Researcher: The target is a bacterial glutathione peroxidase, with this sequence: MSVYDYSYQSMEGKKVSLREYAGKVLVLVNTASKCGFTPQYEGLEKLYRKYRDQGLMVVGFPCNQFYQQEPGTNEEVQSFCKLRYGVTFPLSQKIEVRGENAHPLYRYLTSHTKFQGIGDKPEHQDFGKLLQKLYGKDVNDSSIKWNFTKFLIDRSGEIAGRFEPTTTPDEMEAAVKGCL

The starting minibinder is: PSEREEKFLILVMSFAHLLDFPVDEFLKEQLYEMLREIYEYLKDDPELLEDAKEVKKSVKIRVEKAPPDQKPVKEEIYREFEKLVEEVEKHLQ

Here is the predicted structure of the unmutated complex.
Amino acid sequence: MSVYDYSYQSMEGKKVSLREYAGKVLVLVNTASKCGFTPQYEGLEKLYRKYRDQGLMVVGFPCNQFYQQEPGTNEEVQSFCKLRYGVTFPLSQKIEVRGENAHPLYRYLTSHTKFQGIGDKPEHQDFGKLLQKLYGKDVNDSSIKWNFTKFLIDRSGEIAGRFEPTTTPDEMEAAVKGCL
Amino acid sequence: PSEREEKFLILVMSFAHLLDFPVDEFLKEQLYEMLREIYEYLKDDPELLEDAKEVKKSVKIRVEKAPPDQKPVKEEIYREFEKLVEEVEKHLQ
Repeated sequence: MSVYDYSYQSMEGKKVSLREYAGKVLVLVNTASKCGFTPQYEGLEKLYRKYRDQGLMVVGFPCNQFYQQEPGTNEEVQSFCKLRYGVTFPLSQKIEVRGENAHPLYRYLTSHTKFQGIGDKPEHQDFGKLLQKLYGKDVNDSSIKWNFTKFLIDRSGEIAGRFEPTTTPDEMEAAVKGCL
Repeated sequence: PSEREEKFLILVMSFAHLLDFPVDEFLKEQLYEMLREIYEYLKDDPELLEDAKEVKKSVKIRVEKAPPDQKPVKEEIYREFEKLVEEVEKHLQ
């Protein structure tokens, strides 16, 4: 099993197999429009534009599961991302990324990775406390914890990394380059 | 935590996280709207004050780390957050 065995529905309603991206480096990210991390769209677009001609693809997966921070229709989400952040990489239709009805791709991604923690930056420690309050003893399980969790996929379709929301797209750049 | 406390924590944490990014006019307007919403929560539920004070510490760190061109606008926003926390705190005494 690899990510190439999975597909998603595009914003236009077309089924897209991840096998269409075979040989590319992939960044897969669950997104939201009303999140404190939403400005990361700019960094993701910058990363995409910088490396797309070297084989980088970025795919966003809008998700409303983290306290309804993606409440709009698929059309509203796409319009917002394009107009506010100039996003040109593809977005799926809204999905679930955790729980009983999680999209099969996300079941695969989480079953093969672990939560990486929020890092040691002092300004992020209150976010760590929030996650502890929300998830309790399950805070370190493999489930997606918040919006803008990123997965890096190498050119062979193997998972090369998982990056929690506190790791910015700029901070991912070295890992992306390492896969290119 | 209660549903209302969770909603408040998410609001105030989202406010803090937005300060990791360059503040333009769009984001500044959004941040001020969020401050008004934070104030409404705190007026109705003074028990949330401790949560706000904890997040204020992380906001201060973000302001201290800001580049020179961003520091004035982030300091302004921090001072407004500080003022509303102090106003609620004074009202409780």

Modeller: Every structure and binding outcome here is predicted from models of the two proteins together, and none is measured.

Researcher: The first step is H17S+F21T. Binder H17 rests against target G36, F37 and F127, and F21 against target F37, P39 and Q40. Would you expect the pair to destabilise the complex?

Modeller: Yes, it is likely destabilised severely. S17 only grazes G36 and F37, and T21 keeps just P39. Two small side chains probably cannot cover the surface that two rings did. The starting sequence remains the working design.

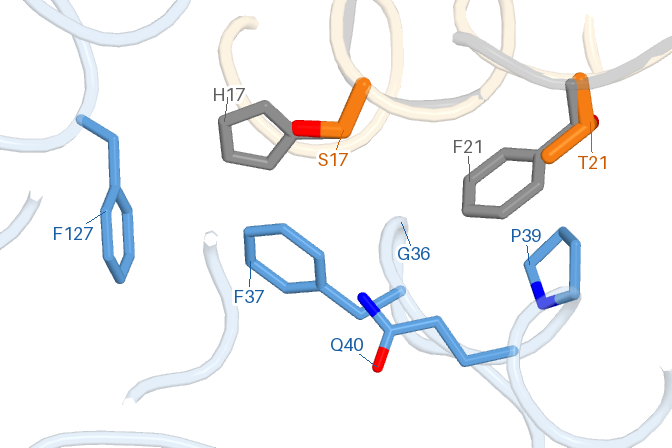
H17S+F21T near target G36, F37, P39, Q40 and F127, with old side chains gray, new ones orange and target residues blue. The close-ups each come from a single predicted structure, whose polar contacts are dashed; the discussion ignores those that don't recur across predictions.

Researcher: Consider L9F+K65F. Binder L9 touches target L130, and K65 forms a salt bridge with target E123. Does this raise, lower or preserve binding?

Modeller: It lowers predicted binding sharply, leaving no reliable placement for the binder. Phenylalanine cannot make the salt bridge and may crowd position 9, but either swap could be responsible.

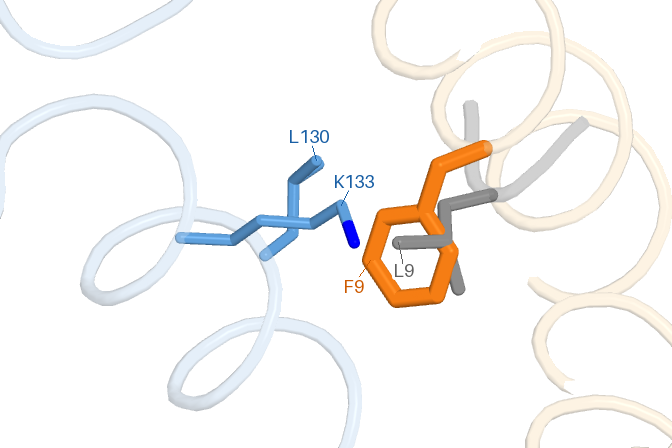
L9F beside target L130 and K133.

Researcher: Tell me whether F26T+R62T affects binding. Binder F26 lies against target R84, while R62 leans on target E123 and hydrogen-bonds to its backbone.

Modeller: It seems to: predicted binding weakens greatly, and the docking becomes uncertain. Threonine is probably too short to reach that backbone as arginine does, though losing the ring at 26 may also matter.

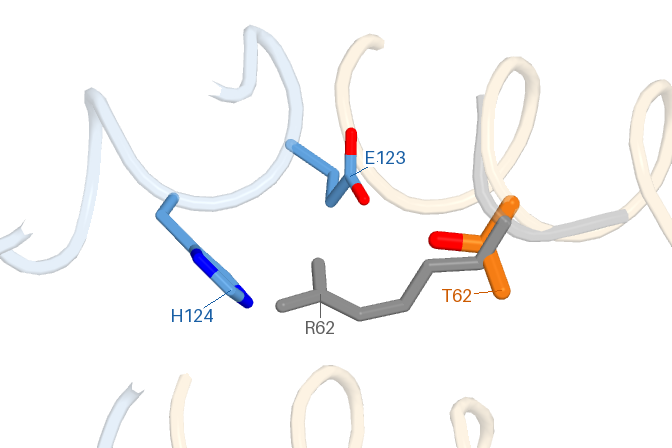
R62T laid onto the earlier design's pose, near target E123 and H124.

Researcher: Binder P1 only brushes target K133, and F21 covers target F37, P39 and Q40. Is the P1S+F21L variant a stronger binder?

Modeller: No, it is predicted to be far weaker, with no dependable binding position. Since P1 touches so little, I suspect F21L: leucine is hydrophobic but lacks a flat ring to lay against the target's proline.

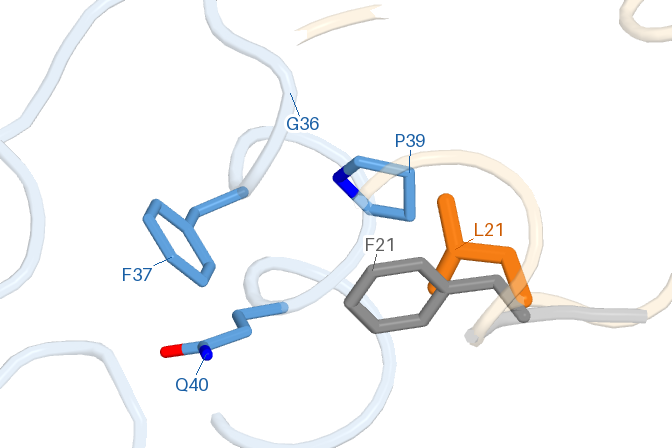
F21L laid onto the earlier design's pose, near target G36, F37, P39 and Q40.

Researcher: P1Q+R62Q replaces the same lightly engaged proline and the arginine that holds target E123. Is the effect on affinity positive, negative or null?

Modeller: Strongly negative, in the prediction, and the binder's placement is again unresolved. Glutamine can donate hydrogen bonds, but it may lack the reach and positive charge that suit this acidic spot.

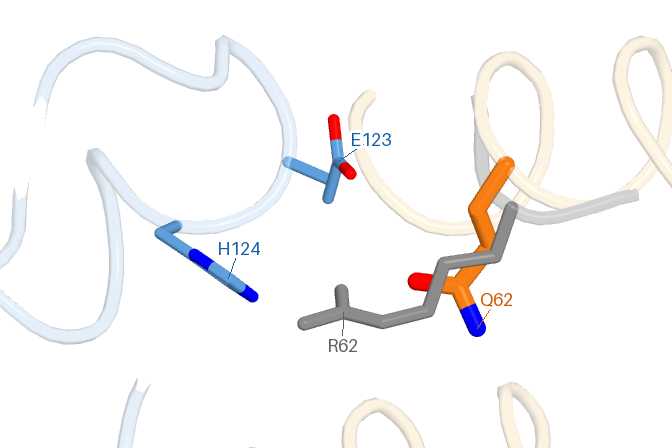
R62Q laid onto the earlier design's pose, near target E123 and H124.

Researcher: Binder S14 hydrogen-bonds to target Q69, and F26 meets target R84. Would you expect S14T+F26V to destabilise the complex?

Modeller: No, stability likely stays about the same, so the working design is unchanged. T14 keeps the hydrogen bond and adds contact with target C35, while V26 still reaches R84. A ring at 26 appears dispensable, which points toward R62T in the earlier pair.

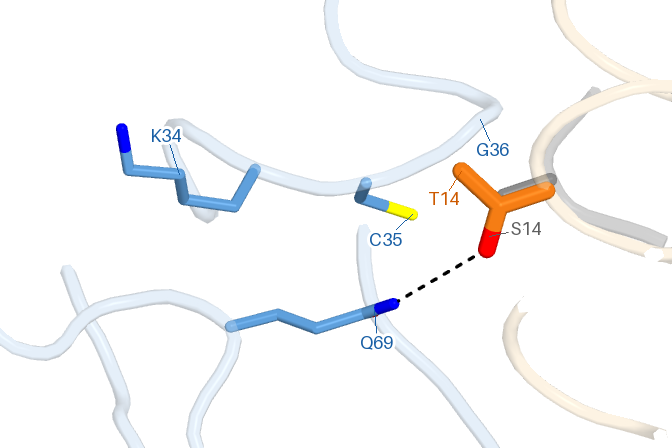
S14T among target K34, C35, G36 and Q69.

Researcher: Consider L49I, in the binder's third helix, where the leucine has no lasting contact with the target. What happens to binding?

Modeller: Predicted binding is preserved. I49 also stays clear of the target, and a similar hydrophobic side chain there probably changes little. The swap is not kept.

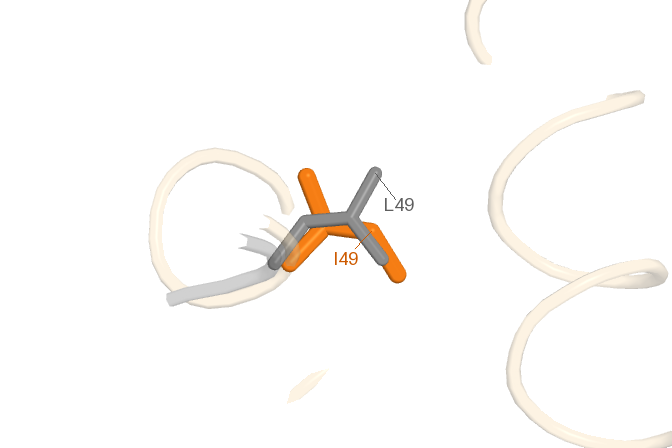
L49I, with no target residue close enough to be drawn.

Researcher: Tell me whether I61S+R62Y affects binding. Binder I61 sits against target P122 and E123, next to R62 and its backbone hydrogen bond.

Modeller: It seems to: modelled binding weakens drastically, and no trustworthy arrangement emerges. Serine offers P122 little hydrophobic surface, and tyrosine lacks arginine's charge and flexibility. Three different replacements of R62 now share this outcome, which implicates it, although each comes with a second swap.

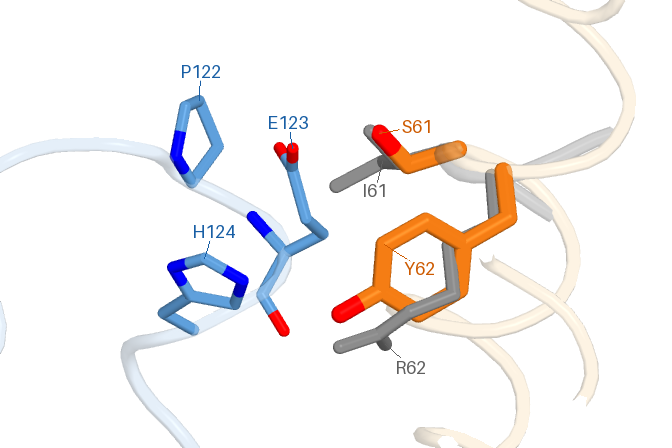
I61S+R62Y laid onto the earlier design's pose, near target P122, E123 and H124.

Researcher: F21Y adds a hydroxyl to the ring that touches target F37, P39 and Q40. Is this variant a stronger binder?

Modeller: No, it is predicted to bind about as well, and is not adopted. Y21 stays against P39 and Q40 and hydrogen-bonds to Q40, but loses F37. The gain and loss may cancel, and the tolerance fits a preference for an aromatic ring here.

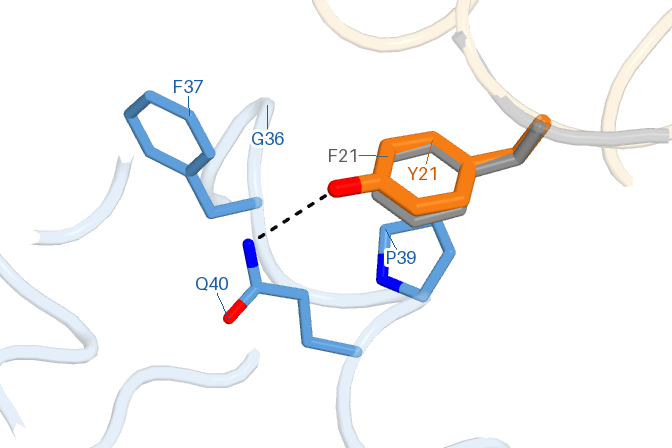
F21Y beside target G36, F37, P39 and Q40.

Researcher: Binder E6, in the first helix, hydrogen-bonds to target Y67 and touches L134. Is the effect of E6I on affinity positive, negative or null?

Modeller: Positive, as modelled, and E6I enters the working design. I6 gives up the hydrogen bond but nestles against both Y67 and L134. Binder L9 also picks up target K133, and I10 picks up target L130, while K65 loses some contact with target E123. This largely hydrophobic patch probably suits isoleucine better than a charged side chain that is costly to bury.

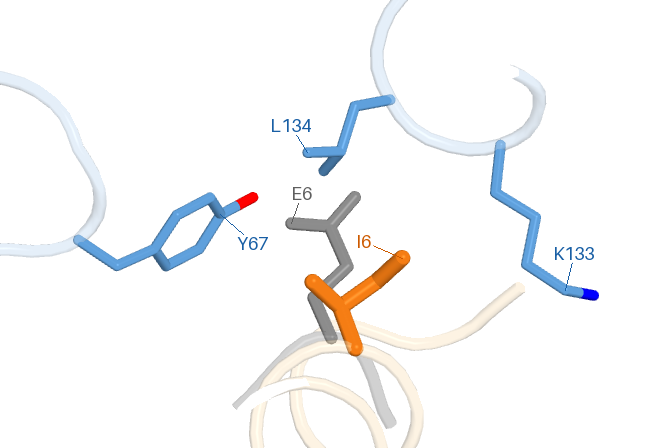
E6I among target Y67, K133 and L134.

Researcher: Binder D20 skims target H124 and lies near the like-charged E123, while L27 skims target R84. Would you expect D20A+L27I to destabilise the complex?

Modeller: Yes, it is likely destabilised, so both swaps are dropped. A20 has no steady contact, and I27 only grazes target P39, R84 and Y85. Removing a repulsive charge might be expected to help, and these contacts do not explain the decline.

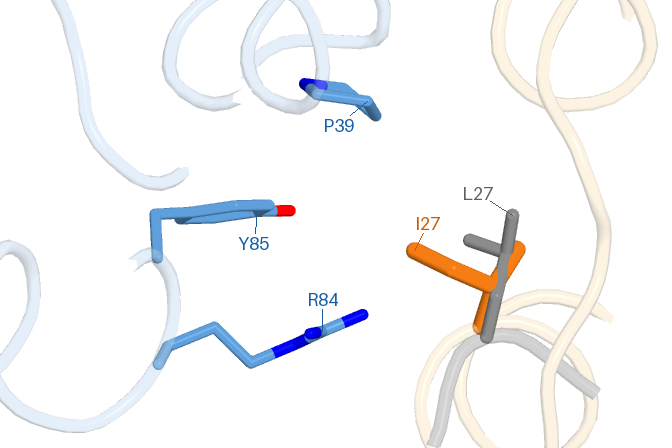
L27I near target P39, R84 and Y85.

Researcher: Consider F21Y+L27M. Binder F21 now rests on target P39 and Q40, and L27 is at the fringe of target R84. Does this raise, lower or preserve binding?

Modeller: It preserves predicted binding, and the working design stands. Y21 again hydrogen-bonds to Q40, while M27 makes only glancing contact with P39 and R84. That bond may merely replace one that Q40 could make with water.

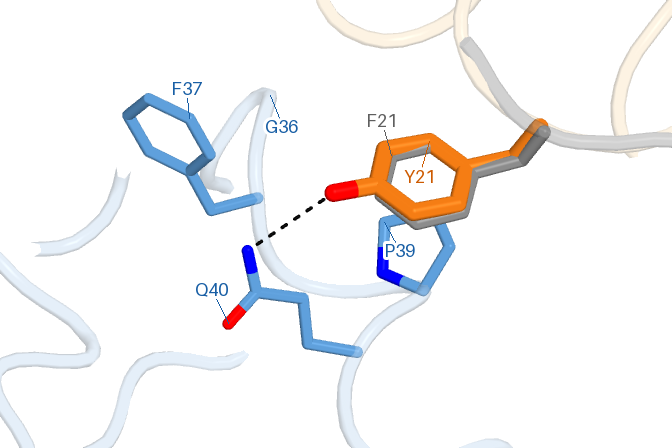
F21Y, from the pair with L27M, beside target G36, F37, P39 and Q40.

Researcher: Tell me whether S58H+I61Q affects binding. Binder S58 hydrogen-bonds to target D126, and I61 sits against target P122 and E123.

Modeller: It seems to: predicted binding weakens, and the pair is set aside. H58 touches D126 without the hydrogen bond, and Q61 hardly reaches P122 or E123. Binder H17 gains a hydrogen bond to D126, apparently too little to make up for those losses.

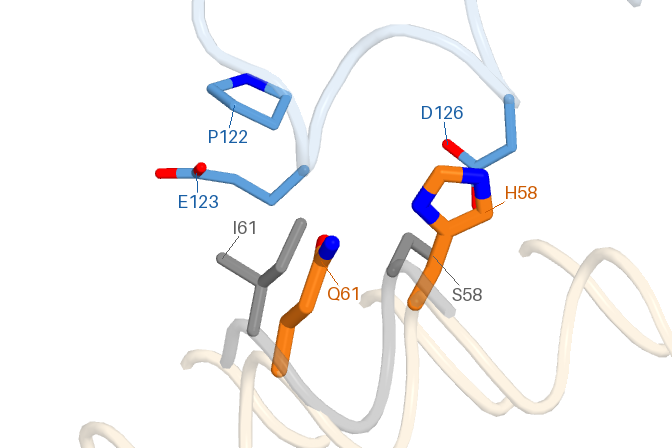
S58H+I61Q near target P122, E123 and D126.

Researcher: Binder I10 contacts target Y67, L130 and W146, and F26 contacts target R84. Is the I10V+F26Y variant a stronger binder?

Modeller: Yes, it is predicted to be stronger, and both swaps join the working design. V10 keeps Y67 and W146 but loses L130, and Y26 still lies against R84. Valine may fit more comfortably, or tyrosine may suit the exposed arginine better, but the contacts show no clear cause.

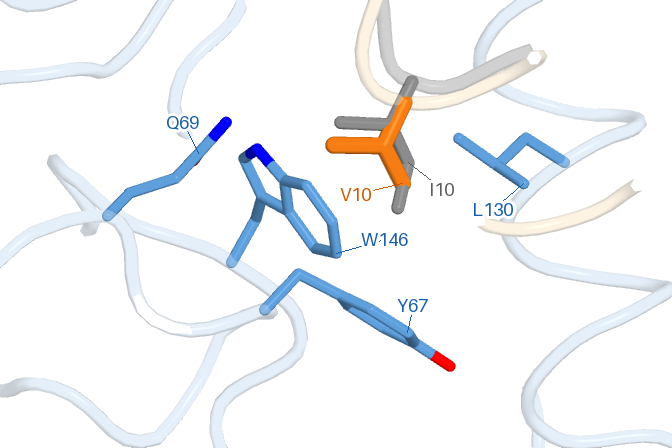
I10V among target Y67, Q69, L130 and W146.

Researcher: Binder K7 has no steady target contact, while M13 lies against target D126, F127 and L130. Is the effect of K7P+M13L on affinity positive, negative or null?

Modeller: Positive in the prediction, so both are carried forward. P7 stays off the target, and L13 keeps the same three neighbours. Binder I6 gains target L130, P1 leaves target K133, and D20 no longer sits close to target E123. The less flexible leucine may fill this site more snugly, or proline may adjust the start of the helix. Neither can be credited alone.

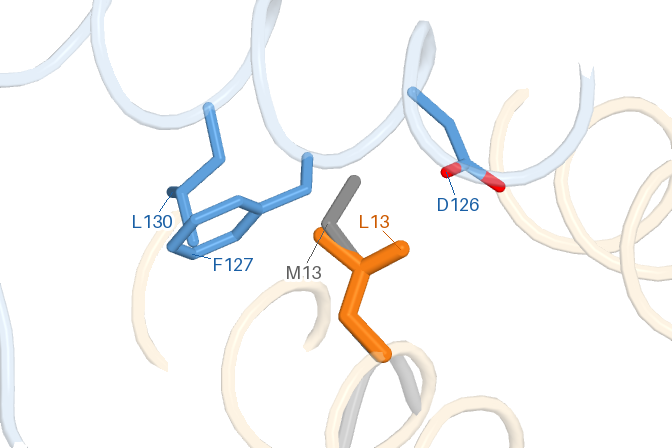
M13L against target D126, F127 and L130.

Researcher: Binder E5 forms a salt bridge with target K133, and L18 touches target G36 and P39. Would you expect E5Q+L18F to destabilise the complex?

Modeller: No, stability likely stays about the same, and neither is kept. Q5 still touches K133, and F18 meets the same residues as leucine. The salt bridge goes, as does one between binder E54 and target K129, suggesting that these pairs contribute little, unless the larger ring compensates.

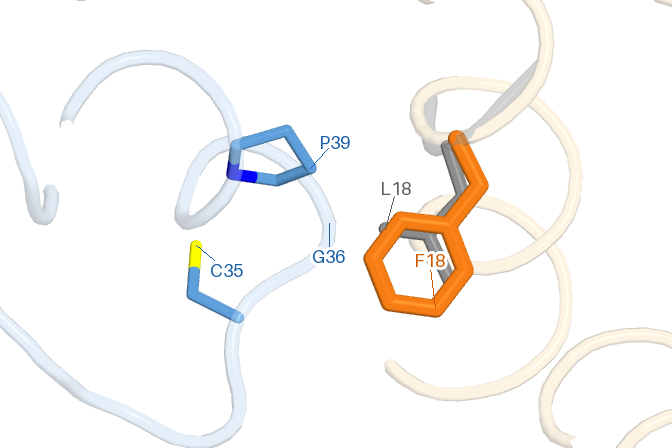
L18F near target C35, G36 and P39.

Researcher: Consider F21K+L27H, replacing the ring on target P39 and Q40 and the leucine that brushes target R84. What happens to binding?

Modeller: Predicted binding falls steeply. H27 hydrogen-bonds to target R84 and Y85 and rests against Y85, but K21 retains only P39, and binder I6 loses target L130. As with threonine and leucine at 21, the missing ring is the likeliest cause.

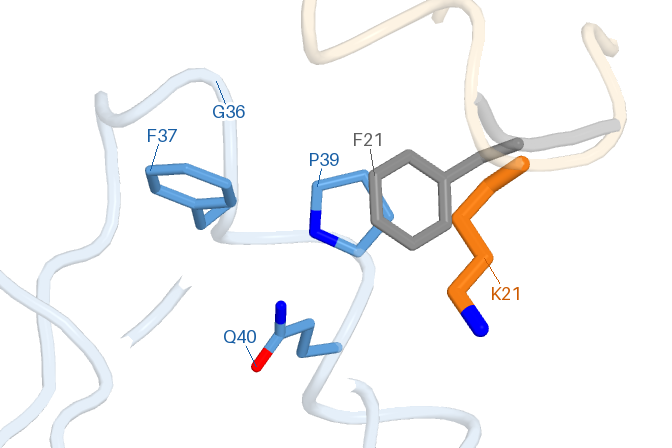
F21K beside target G36, F37, P39 and Q40.

Researcher: Which design comes out best overall?

Modeller: The one carrying E6I+K7P+I10V+M13L+F26Y, which has a confidently modelled interface and is predicted to bind far better than the start: PSEREIPFLVLVLSFAHLLDFPVDEYLKEQLYEMLREIYEYLKDDPELLEDAKEVKKSVKIRVEKAPPDQKPVKEEIYREFEKLVEEVEKHLQ

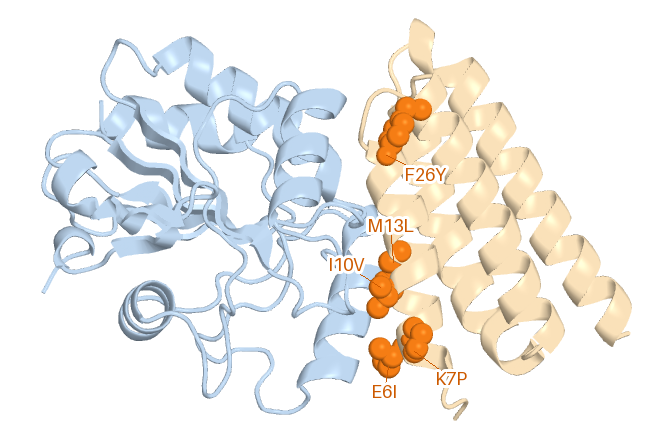
The whole final complex, with the target pale blue, the binder pale orange and side chains that differ from the start as orange spheres.

Researcher: What does this target want from a binder?

Modeller: The predictions favor aliphatic side chains at binder positions 6, 9, 10 and 13, facing target Y67, F127, L130, L134 and W146. Isoleucine at 6 is the only improvement traced to a single swap. They also favor phenylalanine or tyrosine at 21, over target P39 and Q40, and probably histidine at 17, against target G36, F37 and F127.

On the third helix, they favor serine at 58 for target D126, isoleucine at 61 for P122, and arginine at 62 and lysine at 65 for E123, though all this rests on paired swaps. Positions 14, 18 and 26 appear more forgiving.

The changes to avoid are removing the ring at 21 and replacing R62. Extra hydrogen bonds around the edge do not by themselves promise better predicted binding.